# Design review: a minibinder against a DUF2017 domain-containing protein

The binder covered a largely helical surface on its target, a DUF2017 domain-containing protein from Verrucomicrobiota. That surface combined exposed aromatic and aliphatic side chains with acidic, basic and neutral polar groups. All structures and binding outcomes described here were computed, and none was measured.

Target sequence: MSRKLEFRLDTNAIRPIVQHVRVLLLKLGEELAAPNGVPGDDEIMSEFWSRDLLDSQRKDIAAIAELFDDDFMETGRTTVDVEDVDLVLKGCTVIRLKLRESILASIDDELLESGELKLSELTDEQESGYQTYVLFASLQELIISRMVP

Starting binder, 64 residues: MKEYTVLQIELLIEKAAKKKDTPEVKEVIRKTKKKLEELKEKGSEKEVLEFLALVSHKFDQVLN

Predicted structure:
Amino acid sequence: MSRKLEFRLDTNAIRPIVQHVRVLLLKLGEELAAPNGVPGDDEIMSEFWSRDLLDSQRKDIAAIAELFDDDFMETGRTTVDVEDVDLVLKGCTVIRLKLRESILASIDDELLESGELKLSELTDEQESGYQTYVLFASLQELIISRMVP
Amino acid sequence: MKEYTVLQIELLIEKAAKKKDTPEVKEVIRKTKKKLEELKEKGSEKEVLEFLALVSHKFDQVLN
């Protein structure tokens, strides 16, 4: 029988970003998170890139859409089958990459990573994007820590 | 955040090595390790994230 991971997230963290998440998922169904990224000057990354990445991305964001349904957005509770964990992790990666390519592109990489970013210096849209980024980064870290002994 | 992204790639490598022992999978692992070492020393978290997206897809292709 499949094992399940149960997550409970604060609805106060989810509700302000729900519309942003829905918009991101629609856009990620149409184009790659980093459509002009990376492959041109790196042999290994170019080799790993393929035309069916968008089809794969669509599966990843479908896993996120199933996670972020109306019930989850109202209660903060969800479960993920252990066999779906890889899809959820990939979806988190795709969303974070999209945000880094768009609304967060102007923010210094070190500030995003350190958590020393001053929210008062962000536009409302950047703040929403940053909150979304942190939520998905935290979800990835939570999942990964349950996978490591 | 970079450290968790690196860890995620390392877990993909470990899972792949346990799941399938073919020359193709070994070569993807070798290339993944090579690039990861470069990124650990000089890569931004965004670059590691970009690599993670490609690595995840590549392992899906060769393991399935």

The binder had three helices. Helix 1 lay along target Q140, E141, I144 and V148 and reached target D86. Helix 2 covered target I44, M45 and F48, with lysines pairing with the nearby target D42 and E47. Helix 3 ran from target R100 and E101 past T93, R96 and L97 to K90, while also meeting the target stretch from M45 to S56.

## Round 1: T32M

In models of the complex, the T32M variant bound less favorably than the starting design, and it was dropped. Binder T32, in helix 2, had only grazed target F48. Methionine rested against that ring, but binder K31 lost its own contact with it. The longer side chain may simply have competed for a surface that was already covered.

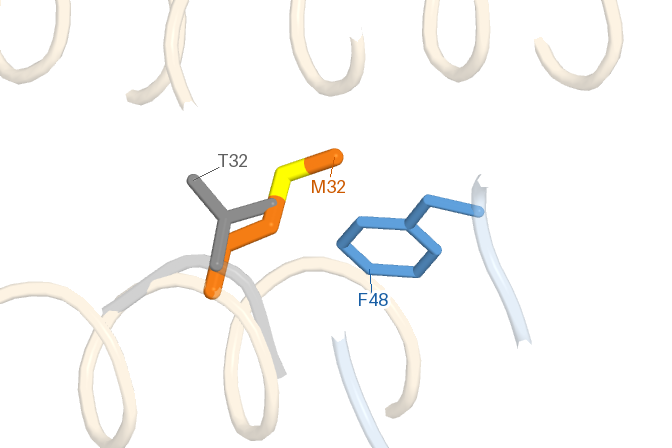
T32M beside target F48, with the old side chain in gray, the new one in orange and the target in blue. In every panel, a dashed line is a polar contact in that particular model; the text counts only contacts that most of the models share.

## Round 2: L49R

Set against the starting design, L49R was predicted to bind far more weakly and was discarded. Binder L49, in helix 3, had sat against target T93, R96 and L97. With arginine there, the binder could not be placed reliably. A long, positive side chain next to target R96 plausibly brought both crowding and repulsion.

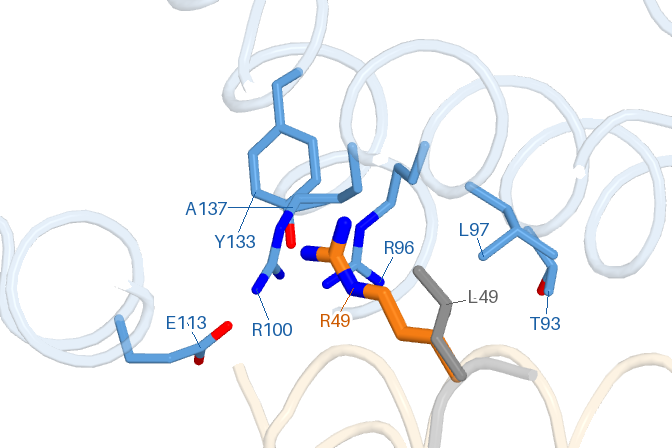
L49R, with the variant laid onto the earlier design's pose, near target T93, R96, L97 and R100.

## Round 3: L11A

The predicted effect of L11A on binding was unfavorable, so leucine stayed. Binder L11 had reached from helix 1 to target V148, whereas alanine kept no consistent contact with the target. A lone methyl group was probably too short to cover this nonpolar edge of the site.

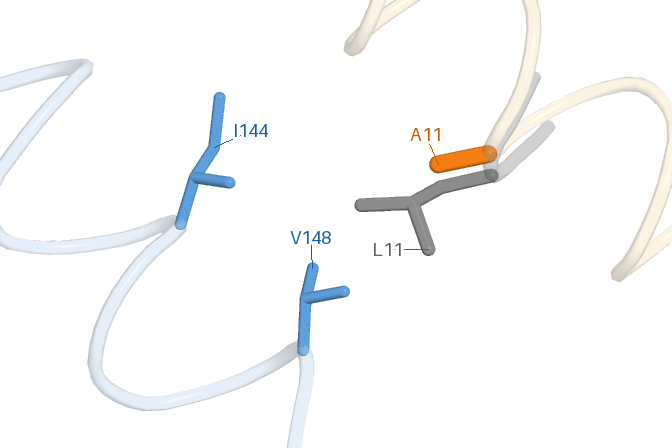
L11A with target I144 and V148.

## Round 4: S44K

Taken alone, S44K was expected to bind about as tightly as the starting design, and it was not adopted. Serine and lysine at this binder loop position each only brushed target D109, so the added positive charge found no salt bridge. Binder E45 no longer lay close to the like charge of target E113, but that brought no evident benefit.

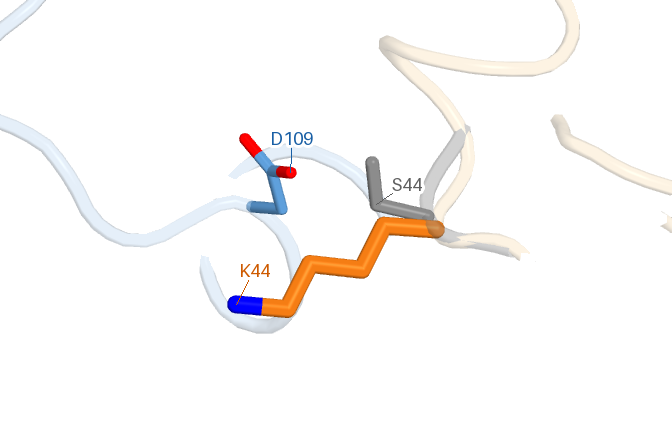
S44K with target D109.

## Round 5: L54W

In the modelled complex, L54W bound less favorably than the starting design and was set aside. Binder L54, in helix 3, had nestled among target M45, F48, W49 and L53. Tryptophan kept target W49 and L53 but exchanged M45 and F48 for P35 and G37.

Binder L11 gained target M147, while in helix 2 binder K31, K34 and K35 lost their packing against target F48, I44 and D42, respectively. The bulky indole seemed to fit the hydrophobic cluster poorly and to disturb the neighbouring helix.

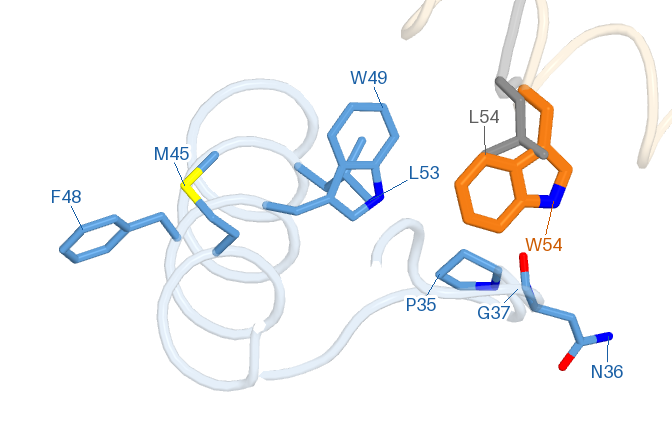
L54W among target P35, G37, M45, F48, W49 and L53.

## Round 6: L49S

L49S and the starting design were predicted to bind about equally, and leucine was retained. Serine gave up target T93, stayed against L97 and formed a hydrogen bond with R96. Binder M1 also gained contact with target R96, Q140 and E141. These gains may have offset the lost nonpolar surface, suggesting that position 49 did not strictly require a hydrophobic residue.

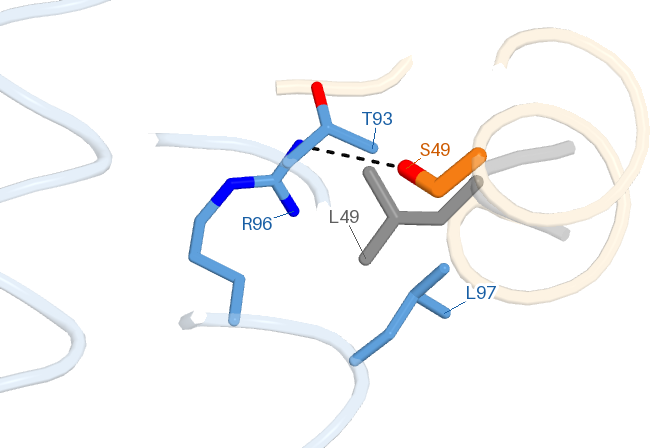
L49S with target T93, R96 and L97.

## Round 7: L49K

L49K was computed to be strongly unfavorable and was rejected. Where leucine had fitted against target T93, R96 and L97, lysine left the complex without a dependable arrangement. Together with the arginine and serine results, this suggested that a small polar group could be accommodated beside target R96 but a long, positive one could not.

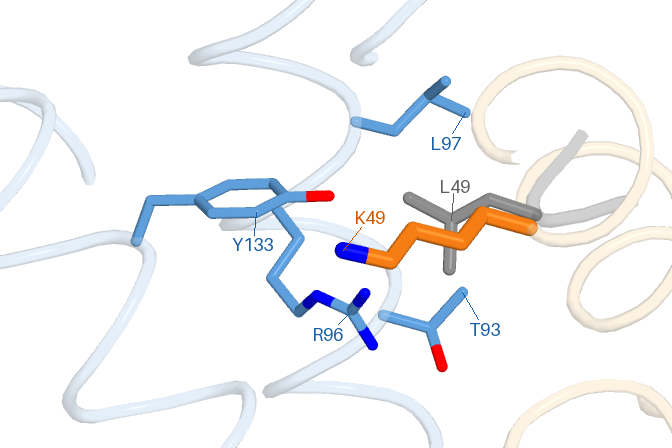
L49K, with the variant superimposed on the earlier design's pose, near target T93, R96, L97 and Y133.

## Round 8: Y4N

On its own, Y4N was expected to bind more tightly than the starting design, and it became the best design so far. Binder Y4, in helix 1, had leaned against target E141. Asparagine preserved that contact and added a hydrogen bond to the same residue. An amide is a good donor to a carboxylate, which may explain the gain.

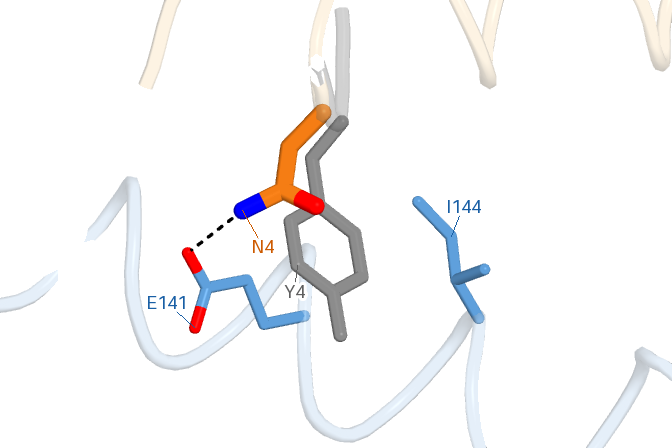
Y4N with target E141 and I144.

## Round 9: E50M

Modelled with the target, E50M bound about as favorably as the best design so far and was not carried forward. Binder E50, in helix 3, had touched target L97 while lying near the like charge of target E101. Methionine removed that charge, kept L97 and reached target G37, and binder E38 no longer sat close to target D42. However, binder E45 lost its salt bridge to target R100 and its hydrogen bond to target Y133, so gains and losses may have cancelled.

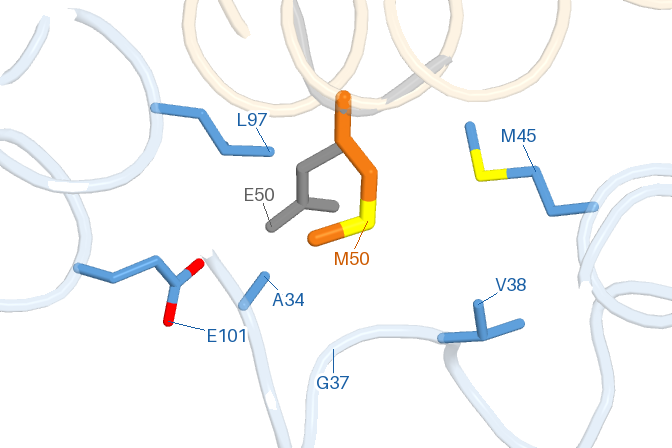
E50M near target G37, M45, L97 and E101.

## Round 10: M1Y

Compared with the best design so far, M1Y was predicted to bind more weakly, and methionine stayed. At the binder's N-terminus, M1 had rested on target Y133, and tyrosine extended this to target A137 and E141. Meanwhile, binder K46 lost its packing against target E101, and binder L54 lost target L53. The ring may have won its local contacts at the expense of helix 3.

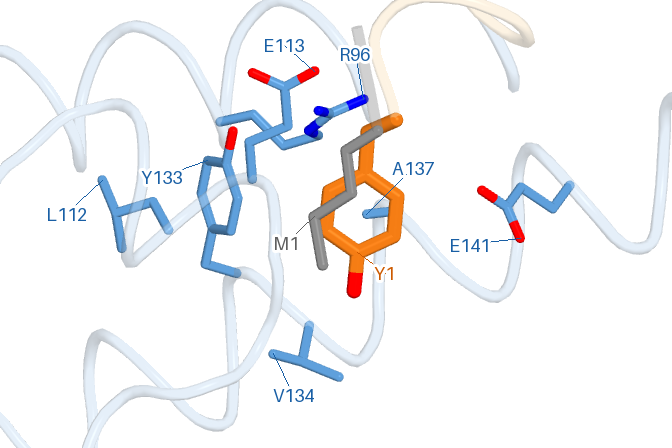
M1Y near target E113, Y133, A137 and E141.

## Round 11: K15Y, T32V, E50F and D60Y

Together, K15Y, T32V, E50F and D60Y had a strongly unfavorable predicted effect, and none was kept. Binder K15 and D60 had formed salt bridges with target D86 and K90, respectively. In their place, Y15 found no lasting partner and Y60 only skimmed target K59.

Binder V32 met target F48, but binder V28 and K31 lost it, echoing T32M. Binder F50 spread across target A34, V38, P39, M45 and L97, and binder L39 gained M45. The added nonpolar contact apparently did not make up for the losses, although no single edit could be blamed.

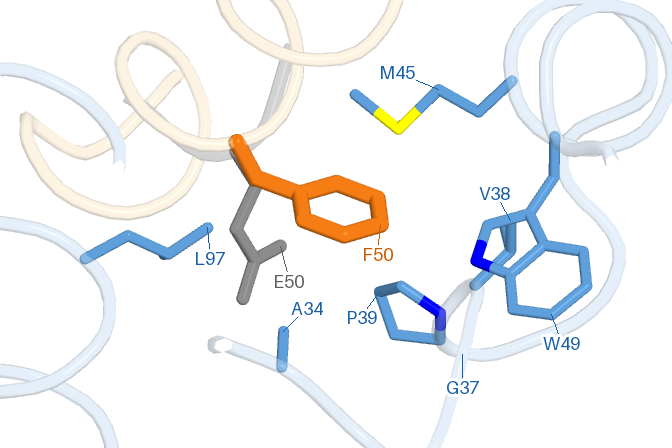
E50F among target A34, V38, P39, M45 and L97.

## Round 12: Q8N

As a single edit, Q8N was expected to tighten binding, and it joined Y4N in the best design so far. In helix 1, asparagine made the same hydrogen bond to target Q140 and the same contact with target I144 as glutamine had.

Elsewhere, binder E45 gained target D109 and binder L54 gained target P35, while binder L11 lost target V148 and E45 lost its salt bridges to target R96 and R100. Shortening the amide side chain may have let the binder settle differently, but the contacts did not clearly explain the improvement.

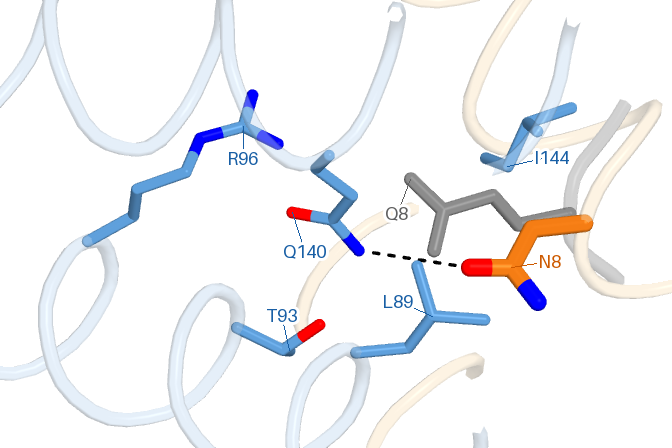
Q8N near target T93, R96, Q140 and I144.

## Round 13: L7R, K31E, K35I and S44M

In the models, the variant carrying L7R, K31E, K35I and S44M bound far less favorably than the best design so far and was discarded. No trustworthy placement emerged, leaving only the earlier contacts to reason from.

Binder L7 had covered target I144 and V148, a nonpolar surface ill suited to arginine. Binder K31 and K35 had paired with target E47 and D42, respectively, while lying across target I44. The edits reversed the first charge and removed the second, which probably hurt at this acidic patch. Binder S44 had scarcely reached target D109. The individual effects could not be separated.

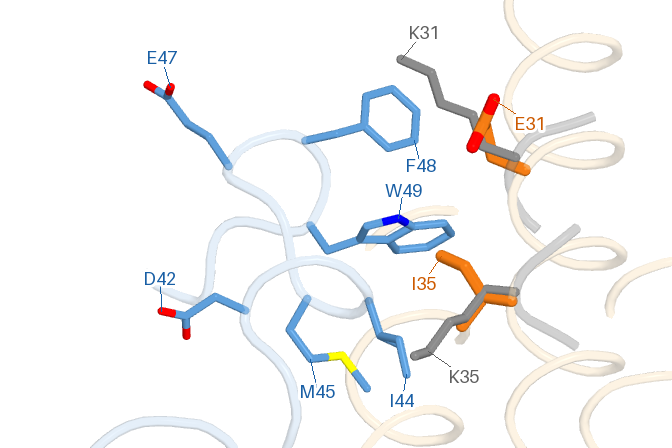
K35I and K31E near target D42, I44, M45, E47 and F48.

## Round 14: Q61E

Q61E and the best design so far were predicted to bind about the same, so the edit was not adopted in this round. Binder Q61, late in helix 3, had formed hydrogen bonds with target S50 and D52. Glutamate lost them and placed a negative charge near D52, and binder H57 lost its hydrogen bonds to the same target residues. Possible compensation came from helix 1, where binder N4 gained a hydrogen bond to target E141 and binder L11 met target M147.

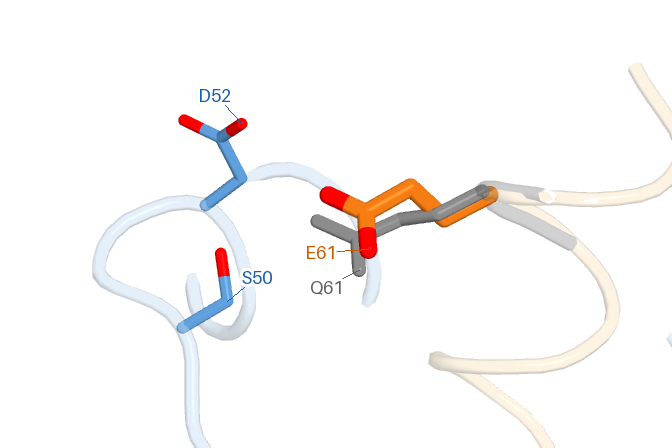
Q61E with target S50 and D52.

## Round 15: E50I

The computed effect of E50I was unfavorable, and glutamate stayed. Isoleucine kept target L97, added target G37 and M45, and removed the like charge near target E101. Other contacts shifted in both directions: binder E45, for example, regained its salt bridge to target R96 but lost packing against target D109, and binder K35 lost packing against target D42.

Since methionine had been neutral here, losing the charge was unlikely to be the whole cause. The stiffer, β-branched isoleucine may have suited this helical position less well.

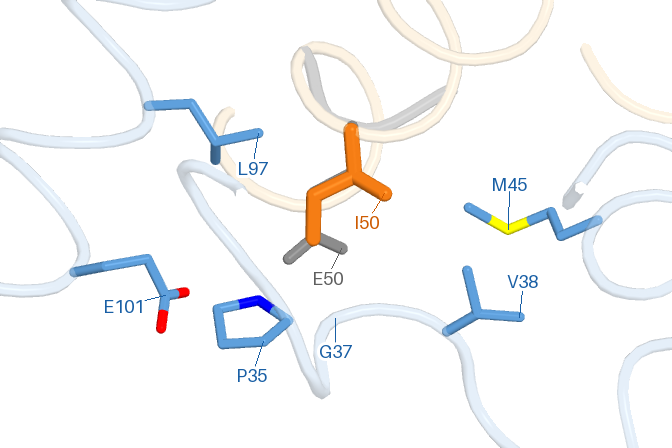
E50I near target G37, M45, L97 and E101.

## Round 16: L49Q

By itself, L49Q was expected to bind far less tightly than the best design so far, and it was rejected. Glutamine held on to target T93 but lost R96 and L97. Helix 1 also appeared to slide: binder N8 left target Q140 and I144 for L89, and binder L12 and K15 came against target D86.

Glutamine is neutral, so positive charge alone could not account for the results at position 49. A better inference was that this spot accepted leucine or a small serine but resisted long side chains with polar ends.

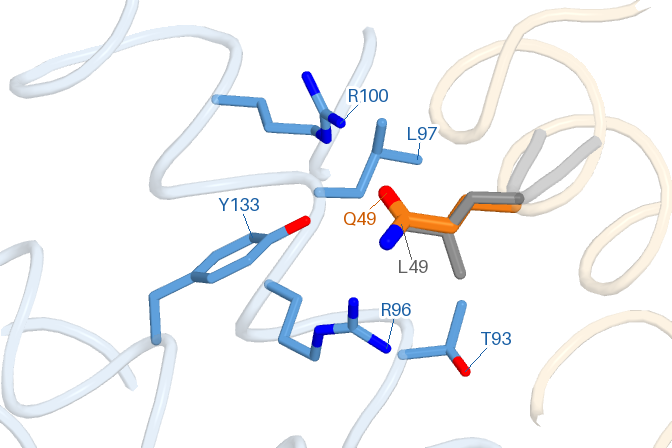
L49Q with target T93, R96, L97, R100 and Y133.

## Round 17: M1K

In the computed complex, M1K bound about as favorably as the best design so far, which stayed unchanged. Binder M1 had by then only glancing contact with target R96 and E113. The lysine variant made a hydrogen bond to E113 involving the backbone, but no salt bridge, so the added charge seemed to contribute little.

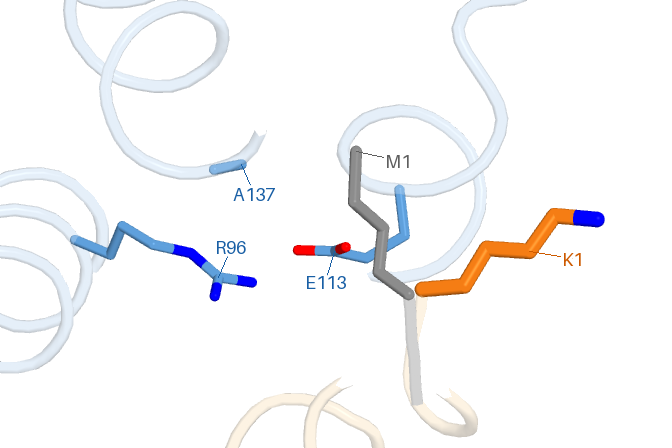
M1K with target R96, E113 and A137.

## Round 18: N4Y, T5L, A53Q and Q61E

Against the best design so far, the combination of N4Y, T5L, A53Q and Q61E was predicted to bind more tightly, and all four edits were carried forward. Binder T5 and A53 had hardly reached the target. Binder L5 now lay against target R96, while binder Q53 met target L53 and V94 and formed a hydrogen bond with target Q57.

The restored binder Y4 touched target E141 and I144, and binder E61 formed a hydrogen bond with target S50 despite the nearby charge of target D52. Binder L11 gained target I144, and binder E45 exchanged its contacts with target D109 for salt bridges to target R96 and R100.

Q61E alone had been neutral, and asparagine had earlier outperformed tyrosine at position 4. That made the better-filled positions 5 and 53 plausible sources of the gain, but neither edit was tested alone.

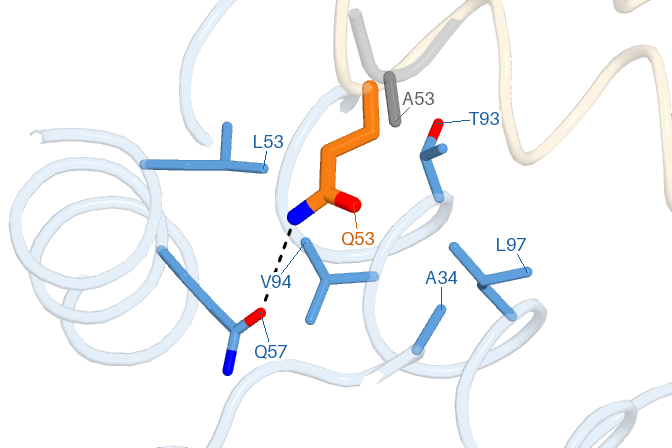
A53Q near target L53, Q57, T93 and V94.

## Round 19: L11E, K15Q, K46Y and L52E

The joint predicted effect of L11E, K15Q, K46Y and L52E was unfavorable, and the set was dropped. In helix 1, E11 lost leucine's contact with target I144 and only grazed target M147, and Q15 gave up the salt bridge to target D86. Binder L7 also lost target I144, and binder N8 its hydrogen bond to target Q140.

In helix 3, Y46 replaced the salt bridge to target E101 with a hydrogen bond and reached target L97, while E52 stayed against target T93 and added a hydrogen bond to it. A loosened helix 1 was a reasonable explanation, consistent with L11A, though the edits were not tested separately.

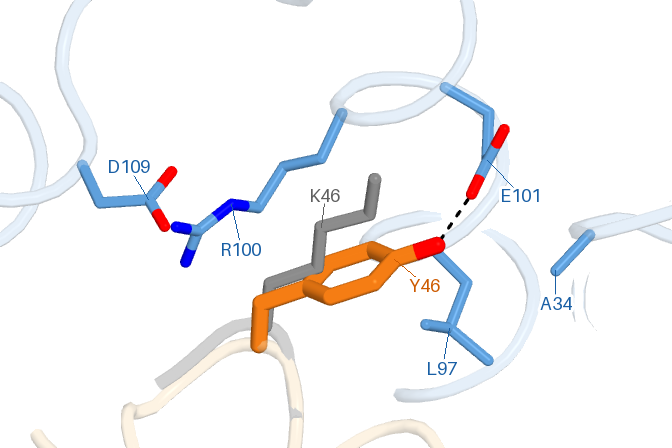
K46Y near target L97, R100 and E101.

## The final design and what the target favored

The best design overall came from round 18 and was predicted to bind far better than the start, with a confidently modelled interface. It differed from the start by T5L, Q8N, A53Q and Q61E, position 4 having returned to tyrosine.

Final binder: MKEYLVLNIELLIEKAAKKKDTPEVKEVIRKTKKKLEELKEKGSEKEVLEFLQLVSHKFDEVLN

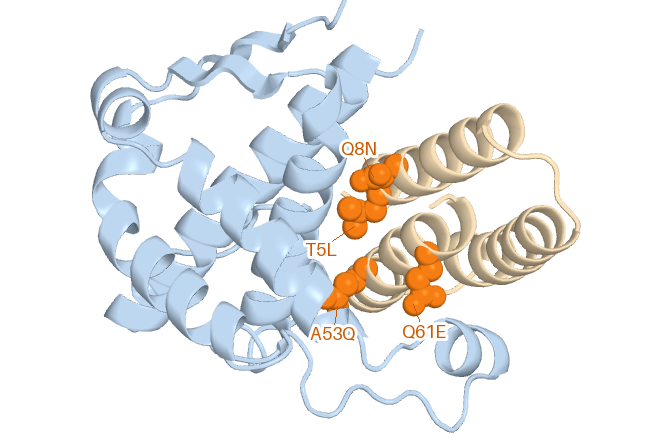
The whole final complex, with the target in pale blue, the binder in pale orange and the side chains that differ from the start as orange spheres.

On helix 1, the predictions favored leucines at binder positions 7 and 11 over target I144 and a short amide at position 8 facing target Q140. Single edits supported L11 and N8 directly. On helix 3, they favored keeping binder L49 against target T93 and R96, although serine was tolerated, and binder L54 among target M45, W49 and L53. Binder L5 beside target R96 and binder Q53 reaching target Q57 were favored as part of a combination.

Around this core, the favored designs kept complementary charges: binder K15, K31, K35 and K46 opposite target D86, E47, D42 and E101, respectively, and binder D60 opposite target K90. Every variant that replaced any of these was predicted to bind worse, though always with other edits present.

The predictions argued most strongly against arginine, lysine or glutamine at binder position 49. They also disfavored trimming L11 to alanine and introducing tyrosine at 1, methionine at 32, isoleucine at 50 or tryptophan at 54. Each of those last four made new local contacts while others disappeared, so the predictions favored added packing only where it seemed to fit with the rest of the interface.